Interviewer: The starting design is a 64-residue minibinder against loganic acid O-methyltransferase from Lamiales.

The target sequence is: MVSGGLMALLVPAVPAFWNPETEYTIPCDLNLLGSCLVDMAKKGRFSEAKVDSFNLPFYFTTPEQLKAILERSHSFNIERLEILNNPGKHTLPSVKARAAFYRAVLEGLLTDHFGSDIIDELFALYMEKLAASPVFLNPENDKSIVILAVLKRRSN

The starting binder is: SDDDGLVLMLPAVFYDDDGEERAAAVYINTRGEVLAVLVTNGTESDREKARRVAREQLRELLRR

Predicted starting complex, target first:
Amino acid sequence: MVSGGLMALLVPAVPAFWNPETEYTIPCDLNLLGSCLVDMAKKGRFSEAKVDSFNLPFYFTTPEQLKAILERSHSFNIERLEILNNPGKHTLPSVKARAAFYRAVLEGLLTDHFGSDIIDELFALYMEKLAASPVFLNPENDKSIVILAVLKRRSN
Amino acid sequence: SDDDGLVLMLPAVFYDDDGEERAAAVYINTRGEVLAVLVTNGTESDREKARRVAREQLRELLRR
Repeated sequence: MVSGGLMALLVPAVPAFWNPETEYTIPCDLNLLGSCLVDMAKKGRFSEAKVDSFNLPFYFTTPEQLKAILERSHSFNIERLEILNNPGKHTLPSVKARAAFYRAVLEGLLTDHFGSDIIDELFALYMEKLAASPVFLNPENDKSIVILAVLKRRSN
Repeated sequence: SDDDGLVLMLPAVFYDDDGEERAAAVYINTRGEVLAVLVTNGTESDREKARRVAREQLRELLRR
């Protein structure tokens, strides 16, 4: 039996529509990092199977997808669901800062899976790929959003 | 209660005491309570700077 309480979530999310030729979202950043891992496997740093078995525990939805998931759960009533202004568009203004952020977040997971000896090479390659991309260089092209979800646990 | 609320991970870019651009991941709840700061080779001064940046980013996110 589950009793009620209020919970507020700030959920990174993606818009329903964005132009992949001129814009990017958080999954695009992670896909670029993934392509770095593929390149390193092709150079023999580890097997391609090692890359294929690496999974990031992140799932990004649109606001409508999140709403549907929450409504299907039967565990919560949605009290509030809003798309917030995302001041973080300018939070990672440089290639260096962006790489440092993802390294801080992911280094543990990457080390556990691939070992610590590949981390510097991986993020050097990531910085190279970011620097080579006009789309990723301009923070205004980041169309990621944040959802505020206020939920009340059902007391059934 | 909002205390059972969720932790958001915010990027925080700051300049360290040597003037170098740094970045951290800050885990923060909707009331501004910082639960963790991840920063490679960070000092306590670095962590405090990251907390300050993250709280400001949260304030901007919740401005409606």

How does it sit?

Designer: Its strands lie against a target helix, with binder M9, P11, A23 and A25 gathered around target F101. Binder E20 forms a salt bridge with target K96, and binder E21 hydrogen-bonds to target S94. Binder L8, T30 and L62 meet target L10 on a nearby strand. All structures and binding outcomes here are computed predictions, with nothing measured experimentally.

Interviewer: The first trial changes the binder from D to L at position 2 and T to L at position 30. What happens?

Designer: Predicted binding is about the same, so the starting design remains the template, the best design so far. Both edits are in loops. The new L2 finds no lasting partner, and L30 only grazes target A8 and L10, where threonine packed against them.

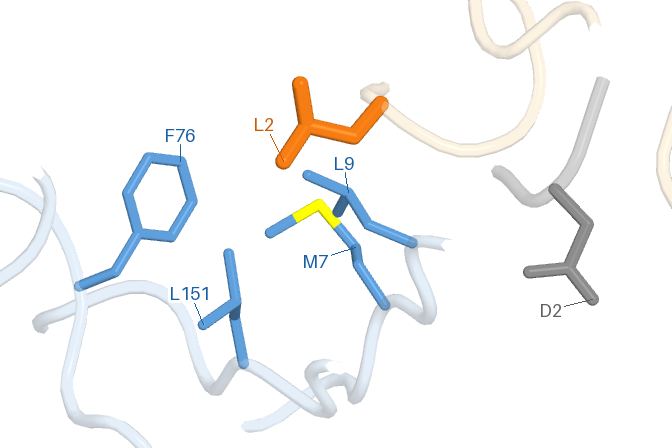
D to L at position 2 near target M7 and L9, with the old binder overlaid on the new pose, the old side chain gray, the new one orange and target residues blue. Only one of the repeated predictions is pictured each time, with dashes for its possible hydrogen bonds; the discussion ignores those that don't recur across predictions.

Interviewer: What about L to T at position 8?

Designer: That is a predicted gain, and T8 enters the template. Leucine, in the first strand, packed against target L10 and P12. Threonine keeps the L10 contact and hydrogen-bonds to that residue's backbone, while binder Q57 picks up target T91. A small polar side chain probably suits this spot because a backbone partner is within reach.

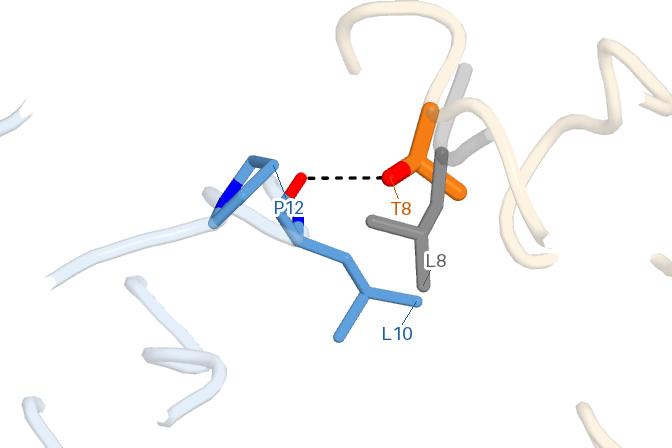
L to T at position 8, with target L10 and P12.

Interviewer: Next come L to M at position 6 and L to K at position 61.

Designer: The modelled interface deteriorates. In its loop, M6 adds target M7 to the existing L9 contact. On the binder's helix, however, L61 rested against target L84 and V146, which lysine merely brushes. A charge may suit that hydrophobic patch poorly, though the edits are not separated.

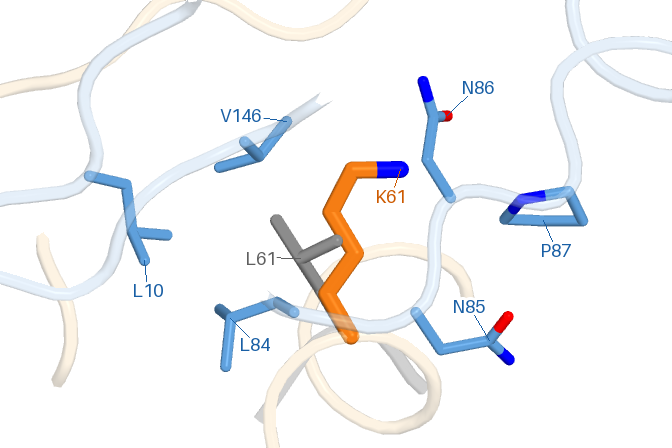
L to K at position 61, with target L84, P87 and V146.

Interviewer: And A to L at position 23 with L to P at position 61?

Designer: A large predicted loss, with no reliable placement of the binder. A23, in the second strand, fitted against target A97, A100 and F101, where leucine may lack room. Proline could also disrupt the binder's helix, so either edit might be responsible.

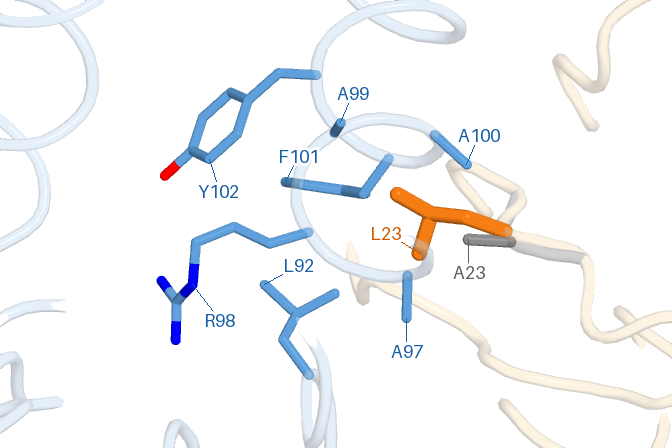
A to L at position 23, overlaid on the earlier pose beside target A97, A100 and F101.

Interviewer: How do D to A at position 2 and P to Q at position 11 fare?

Designer: The pair is predicted to diminish binding. Position 2 has no stable contact either way. P11, in the first strand, packed against target T91, L92 and F101, and glutamine gives up T91. A flexible polar chain may fit there less well than a compact ring.

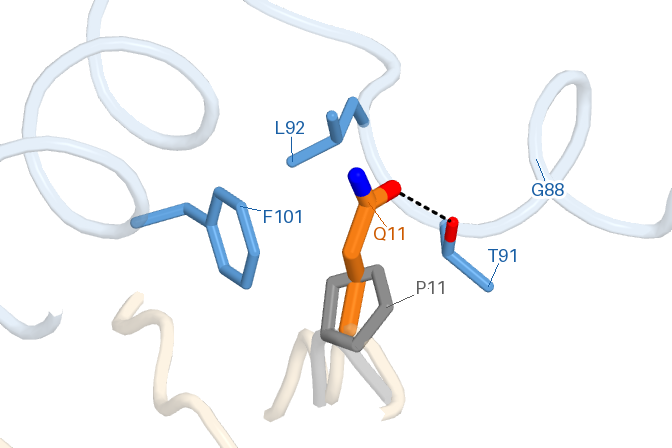
P to Q at position 11, with target T91, L92 and F101.

Interviewer: Then P to V at position 11 and L to F at position 61?

Designer: The modelled interface deteriorates sharply, and the binder's position becomes uncertain. The edits disturb both the proline against target F101 and the leucine against target L84 and V146. Both replacements are hydrophobic, so shape may matter as much as greasiness.

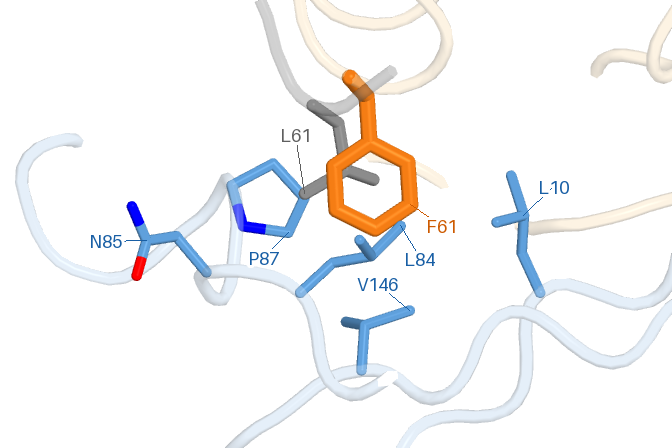
L to F at position 61, with target L84 and V146.

Interviewer: What follows from L to F at position 6 and E to D at position 21?

Designer: A predicted loss. F6 packs against target L9 as leucine did. In the second strand, D21 lacks the hydrogen bond glutamate made to target S94, plausibly because it is one carbon shorter. Binder M9 also loses target V105.

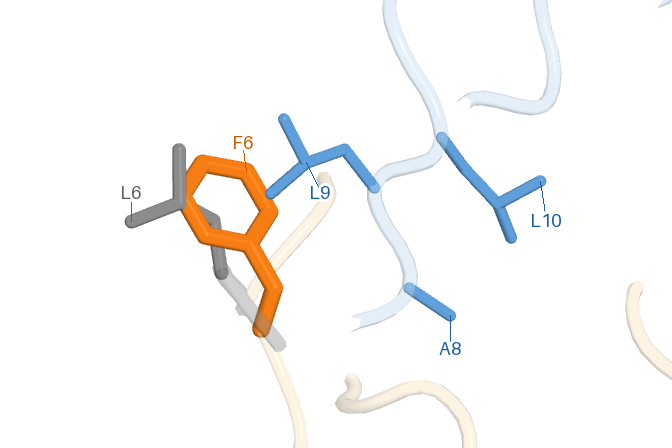
L to F at position 6, with target A8, L9 and L10.

Interviewer: Take T to K at position 40 and L to T at position 58.

Designer: These are predicted to diminish binding greatly. T40, in a loop, hydrogen-bonded to target E107. Lysine makes a salt bridge there but brings its positive charge near target R103, which may offset the benefit. Position 58 only skims target L10 either way, yet threonine might unsettle the binder's helix, whose L62 loses its contact with target L10.

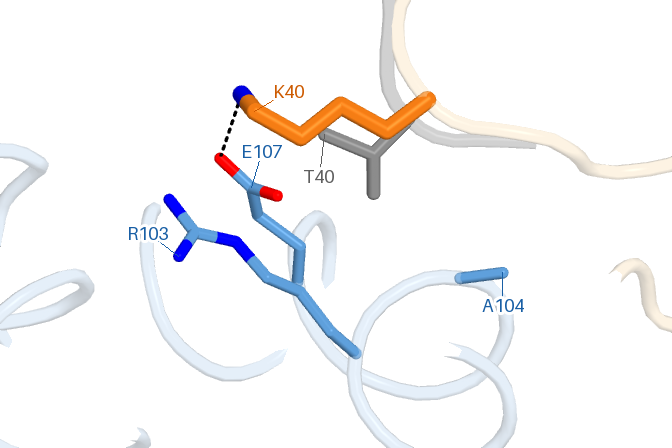
T to K at position 40, with target R103, A104 and E107.

Interviewer: What of D to V at position 4 and A to Y at position 24?

Designer: The predicted loss is large, and no dependable binding arrangement emerges. D4, in a loop, lightly touched target L6 and M7, as A24 in the second strand did target F101. Such faint contacts don't explain the result, although tyrosine might crowd the binder's own fold.

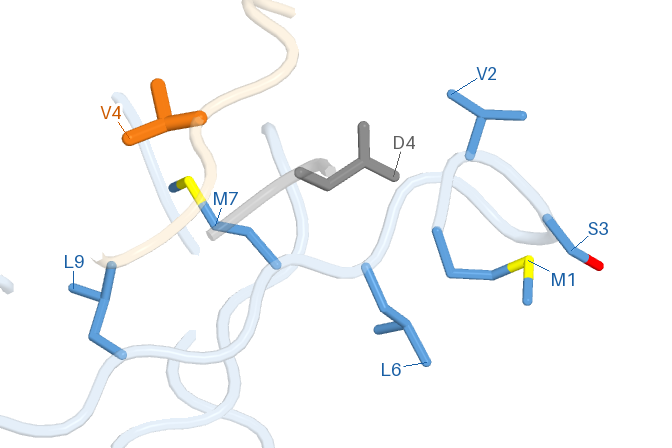
D to V at position 4, overlaid on the earlier pose near target L6 and M7.

Interviewer: Suppose we make S to F at position 1 and L to R at position 62.

Designer: The modelled interface deteriorates. The terminal phenylalanine finds target M1, where serine had no regular partner. But arginine abandons the helix's contact with target L10, and binder T30 and L61 lose target L10 and V146 respectively. Hydrophobic packing there seems worth more than a new contact at the tip.

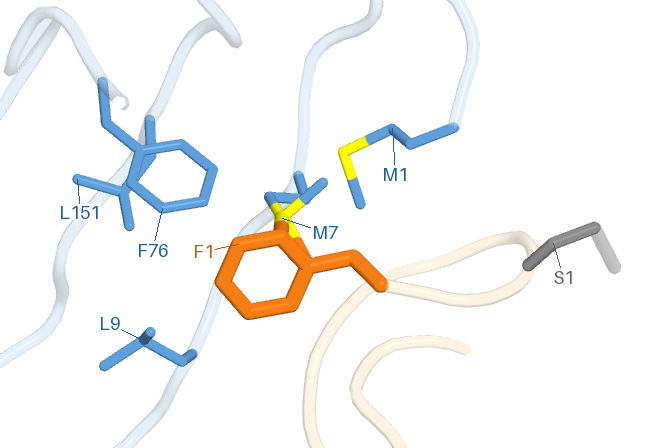
S to F at position 1 near target M1, with the old binder overlaid on the new pose.

Interviewer: And P to A at position 11 with L to F at position 61?

Designer: That is a predicted loss. F61 keeps target L84 and V146, but A11 drops target T91, and binder M9 loses target F101. The loss is milder than with valine at 11 and the same F61, suggesting that the branched side chain is harder to accommodate.

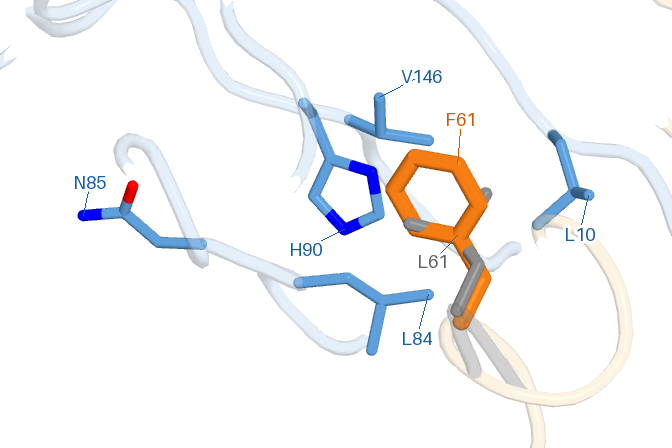
L to F at position 61, with target L84, H90 and V146.

Interviewer: Now G to V at position 5 and A to F at position 25?

Designer: Binding is predicted to diminish steeply, leaving no trustworthy pose. A25, in the second strand, sat against target F101, perhaps too closely to admit another ring. G5 only brushed target M7, A8 and L9, but its loop may need glycine's flexibility.

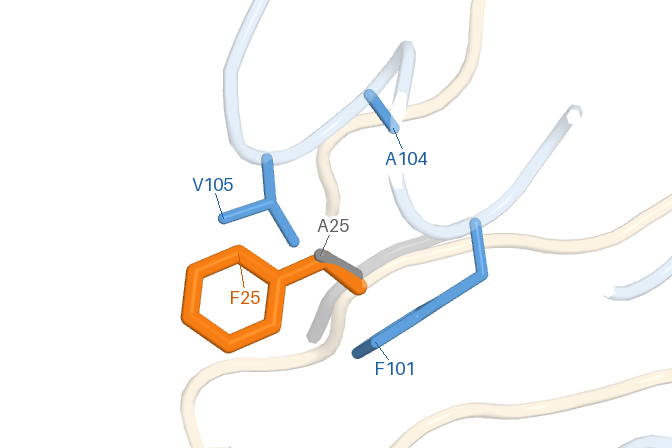
A to F at position 25, with target F101, A104 and V105.

Interviewer: What comes of E to Y at position 20 and V to A at position 39?

Designer: A large predicted loss. Tyrosine removes the second strand's salt bridge to target K96 and makes no lasting contact in exchange. Loop position 39 hardly meets target A104 in either form, and binder M9 loses target F101. The missing charge pair is a likely contributor.

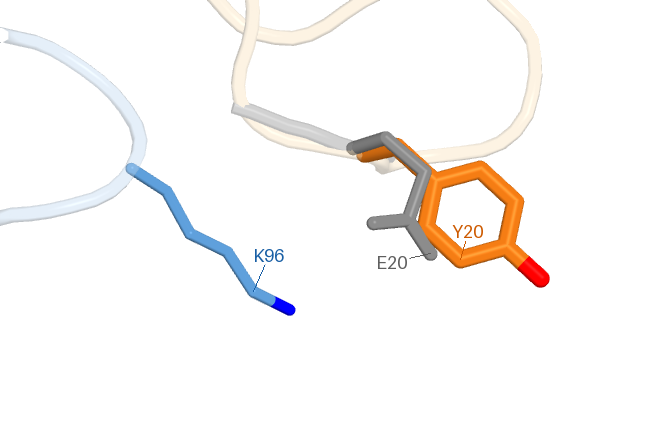
E to Y at position 20, with target K96.

Interviewer: How about P to M at position 11 alone?

Designer: The modelled interface deteriorates badly. Methionine keeps target F101 but trades T91 and L92 for P93. Binder E21 gains a hydrogen bond to the backbone of target S94, yet binder V13 loses target A97, A23 loses target A100, and E20 loses its salt bridge. This single edit suggests that compact proline lets its neighbours seat properly.

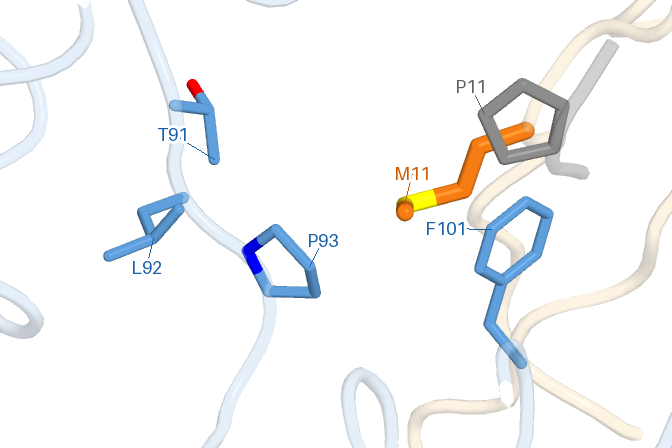
P to M at position 11, with target T91, L92, P93 and F101.

Interviewer: Next are A to D at position 24 and Q to M at position 57.

Designer: They bring a heavy predicted loss, with the binder's placement unresolved. Q57, on the helix, had packed against target T91. Aspartate puts a charge where alanine was close to target F101, which could be costly if buried, but neither edit is isolated.

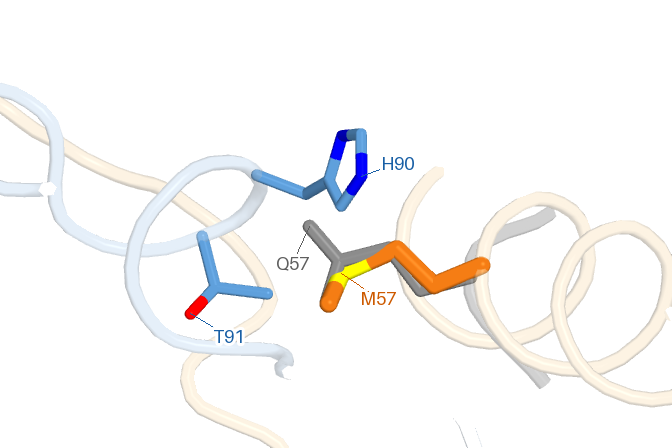
Q to M at position 57, overlaid on the earlier pose beside target H90 and T91.

Interviewer: And Q to N at position 57 with R to Q at position 64?

Designer: The modelled interface improves, and both join the template. The shorter N57 packs against target H90 instead of T91. At the binder's end, arginine had only loose contact with target E82, L84 and N85. Glutamine packs against L84 and N85 and hydrogen-bonds to the N85 backbone. Neutral amides seem to fit this edge, though the credit cannot be divided.

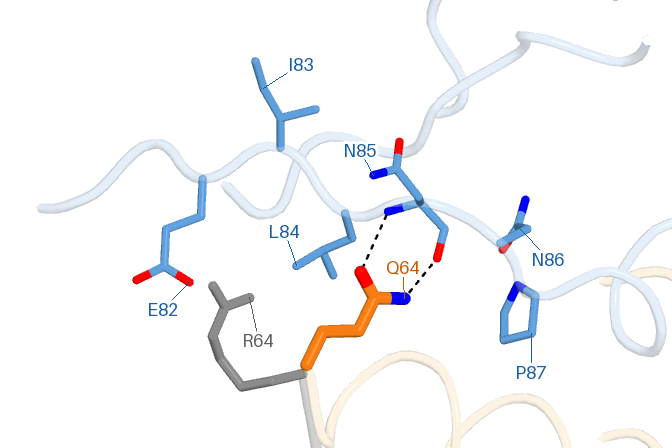
R to Q at position 64, with target E82, L84 and N85.

Interviewer: What do L to A at position 6 and L to N at position 38 do?

Designer: They are predicted to boost binding, so both are carried forward. Position 6 gives up packing against target M7 and L9 and a backbone hydrogen bond to target A8. In the third strand, N38 keeps leucine's contact with target A104, while binder A25 now reaches target A104 and V105. The trimming may let the strands settle closer to the target helix.

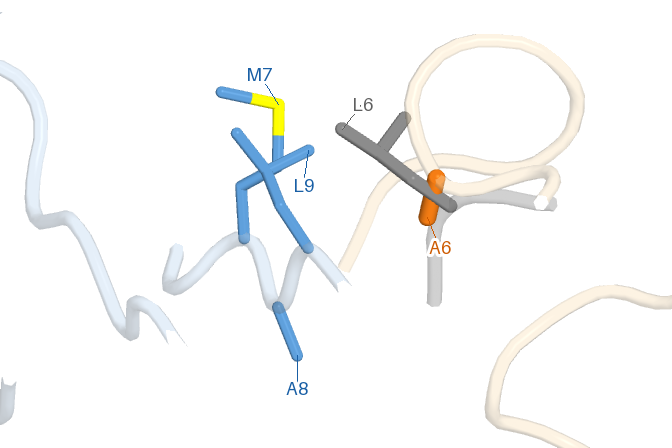
L to A at position 6, with target M7, A8 and L9.

Interviewer: On that template, what about A to F at position 25 and E to V at position 56?

Designer: The predicted loss is severe. F25 meets the same target residues as alanine, F101, A104 and V105, but binder M9 loses target V105. Helix position 56 stays away from the target. Crowding would fit both trials containing F25, though each includes another edit.

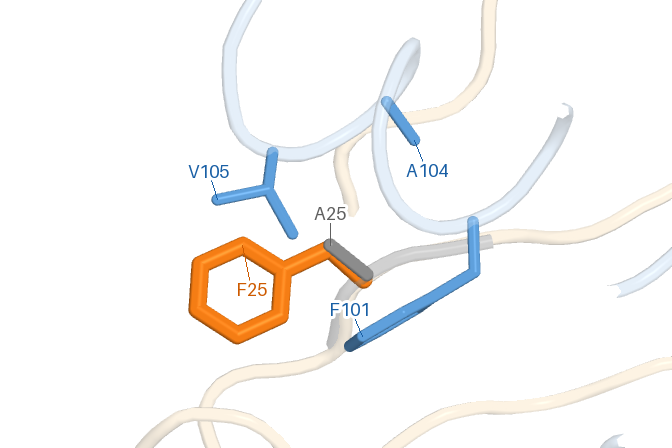
A to F at position 25, with target F101, A104 and V105.

Interviewer: And T to V at position 40?

Designer: Predicted binding is essentially unchanged, and the template keeps threonine. Similarly shaped valine still packs against target R103 but cannot hydrogen-bond to target E107, so that bond appears dispensable.

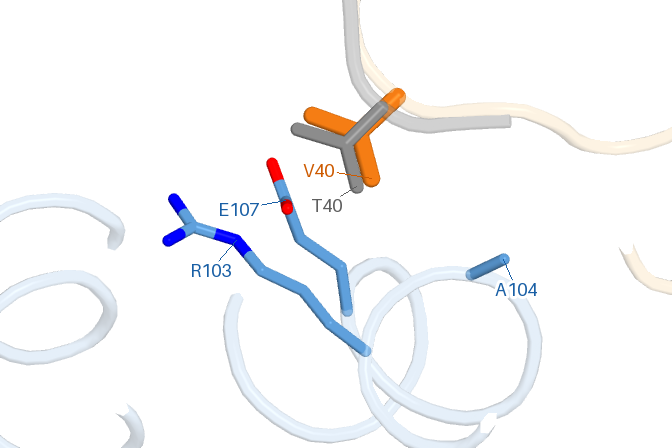
T to V at position 40, with target R103, A104 and E107.

Interviewer: Which design comes out best?

Designer: The template carrying A6, T8, N38, N57 and Q64, a large predicted gain over the start, with a confidently modelled interface.

Its sequence is: SDDDGAVTMLPAVFYDDDGEERAAAVYINTRGEVLAVNVTNGTESDREKARRVARENLRELLRQ

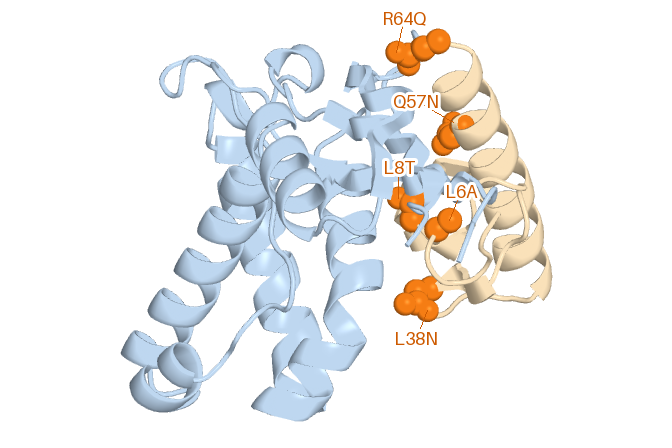
The whole final complex, with the target pale blue, the binder pale orange and side chains that differ from the start as orange spheres.

Interviewer: So what does this target want from a binder?

Designer: The predictions favor a close, nonpolar fit around target F101, using binder M9, P11 and V13 with small alanines at 23 and 25. They favor leucines at binder 61 and 62, against target L84, V146 and L10. Around these sit polar partners: binder T8 and Q64 for the backbone of target L10 and N85, and glutamates at binder 20 and 21 for target K96 and S94. Binder 40 accepts threonine or valine.

The clearest thing to avoid is replacing binder P11. With less certainty, since those edits come in pairs, the predictions disfavor bulk at binder 23 to 25, positive charge at 40, 61 or 62, and losing either glutamate.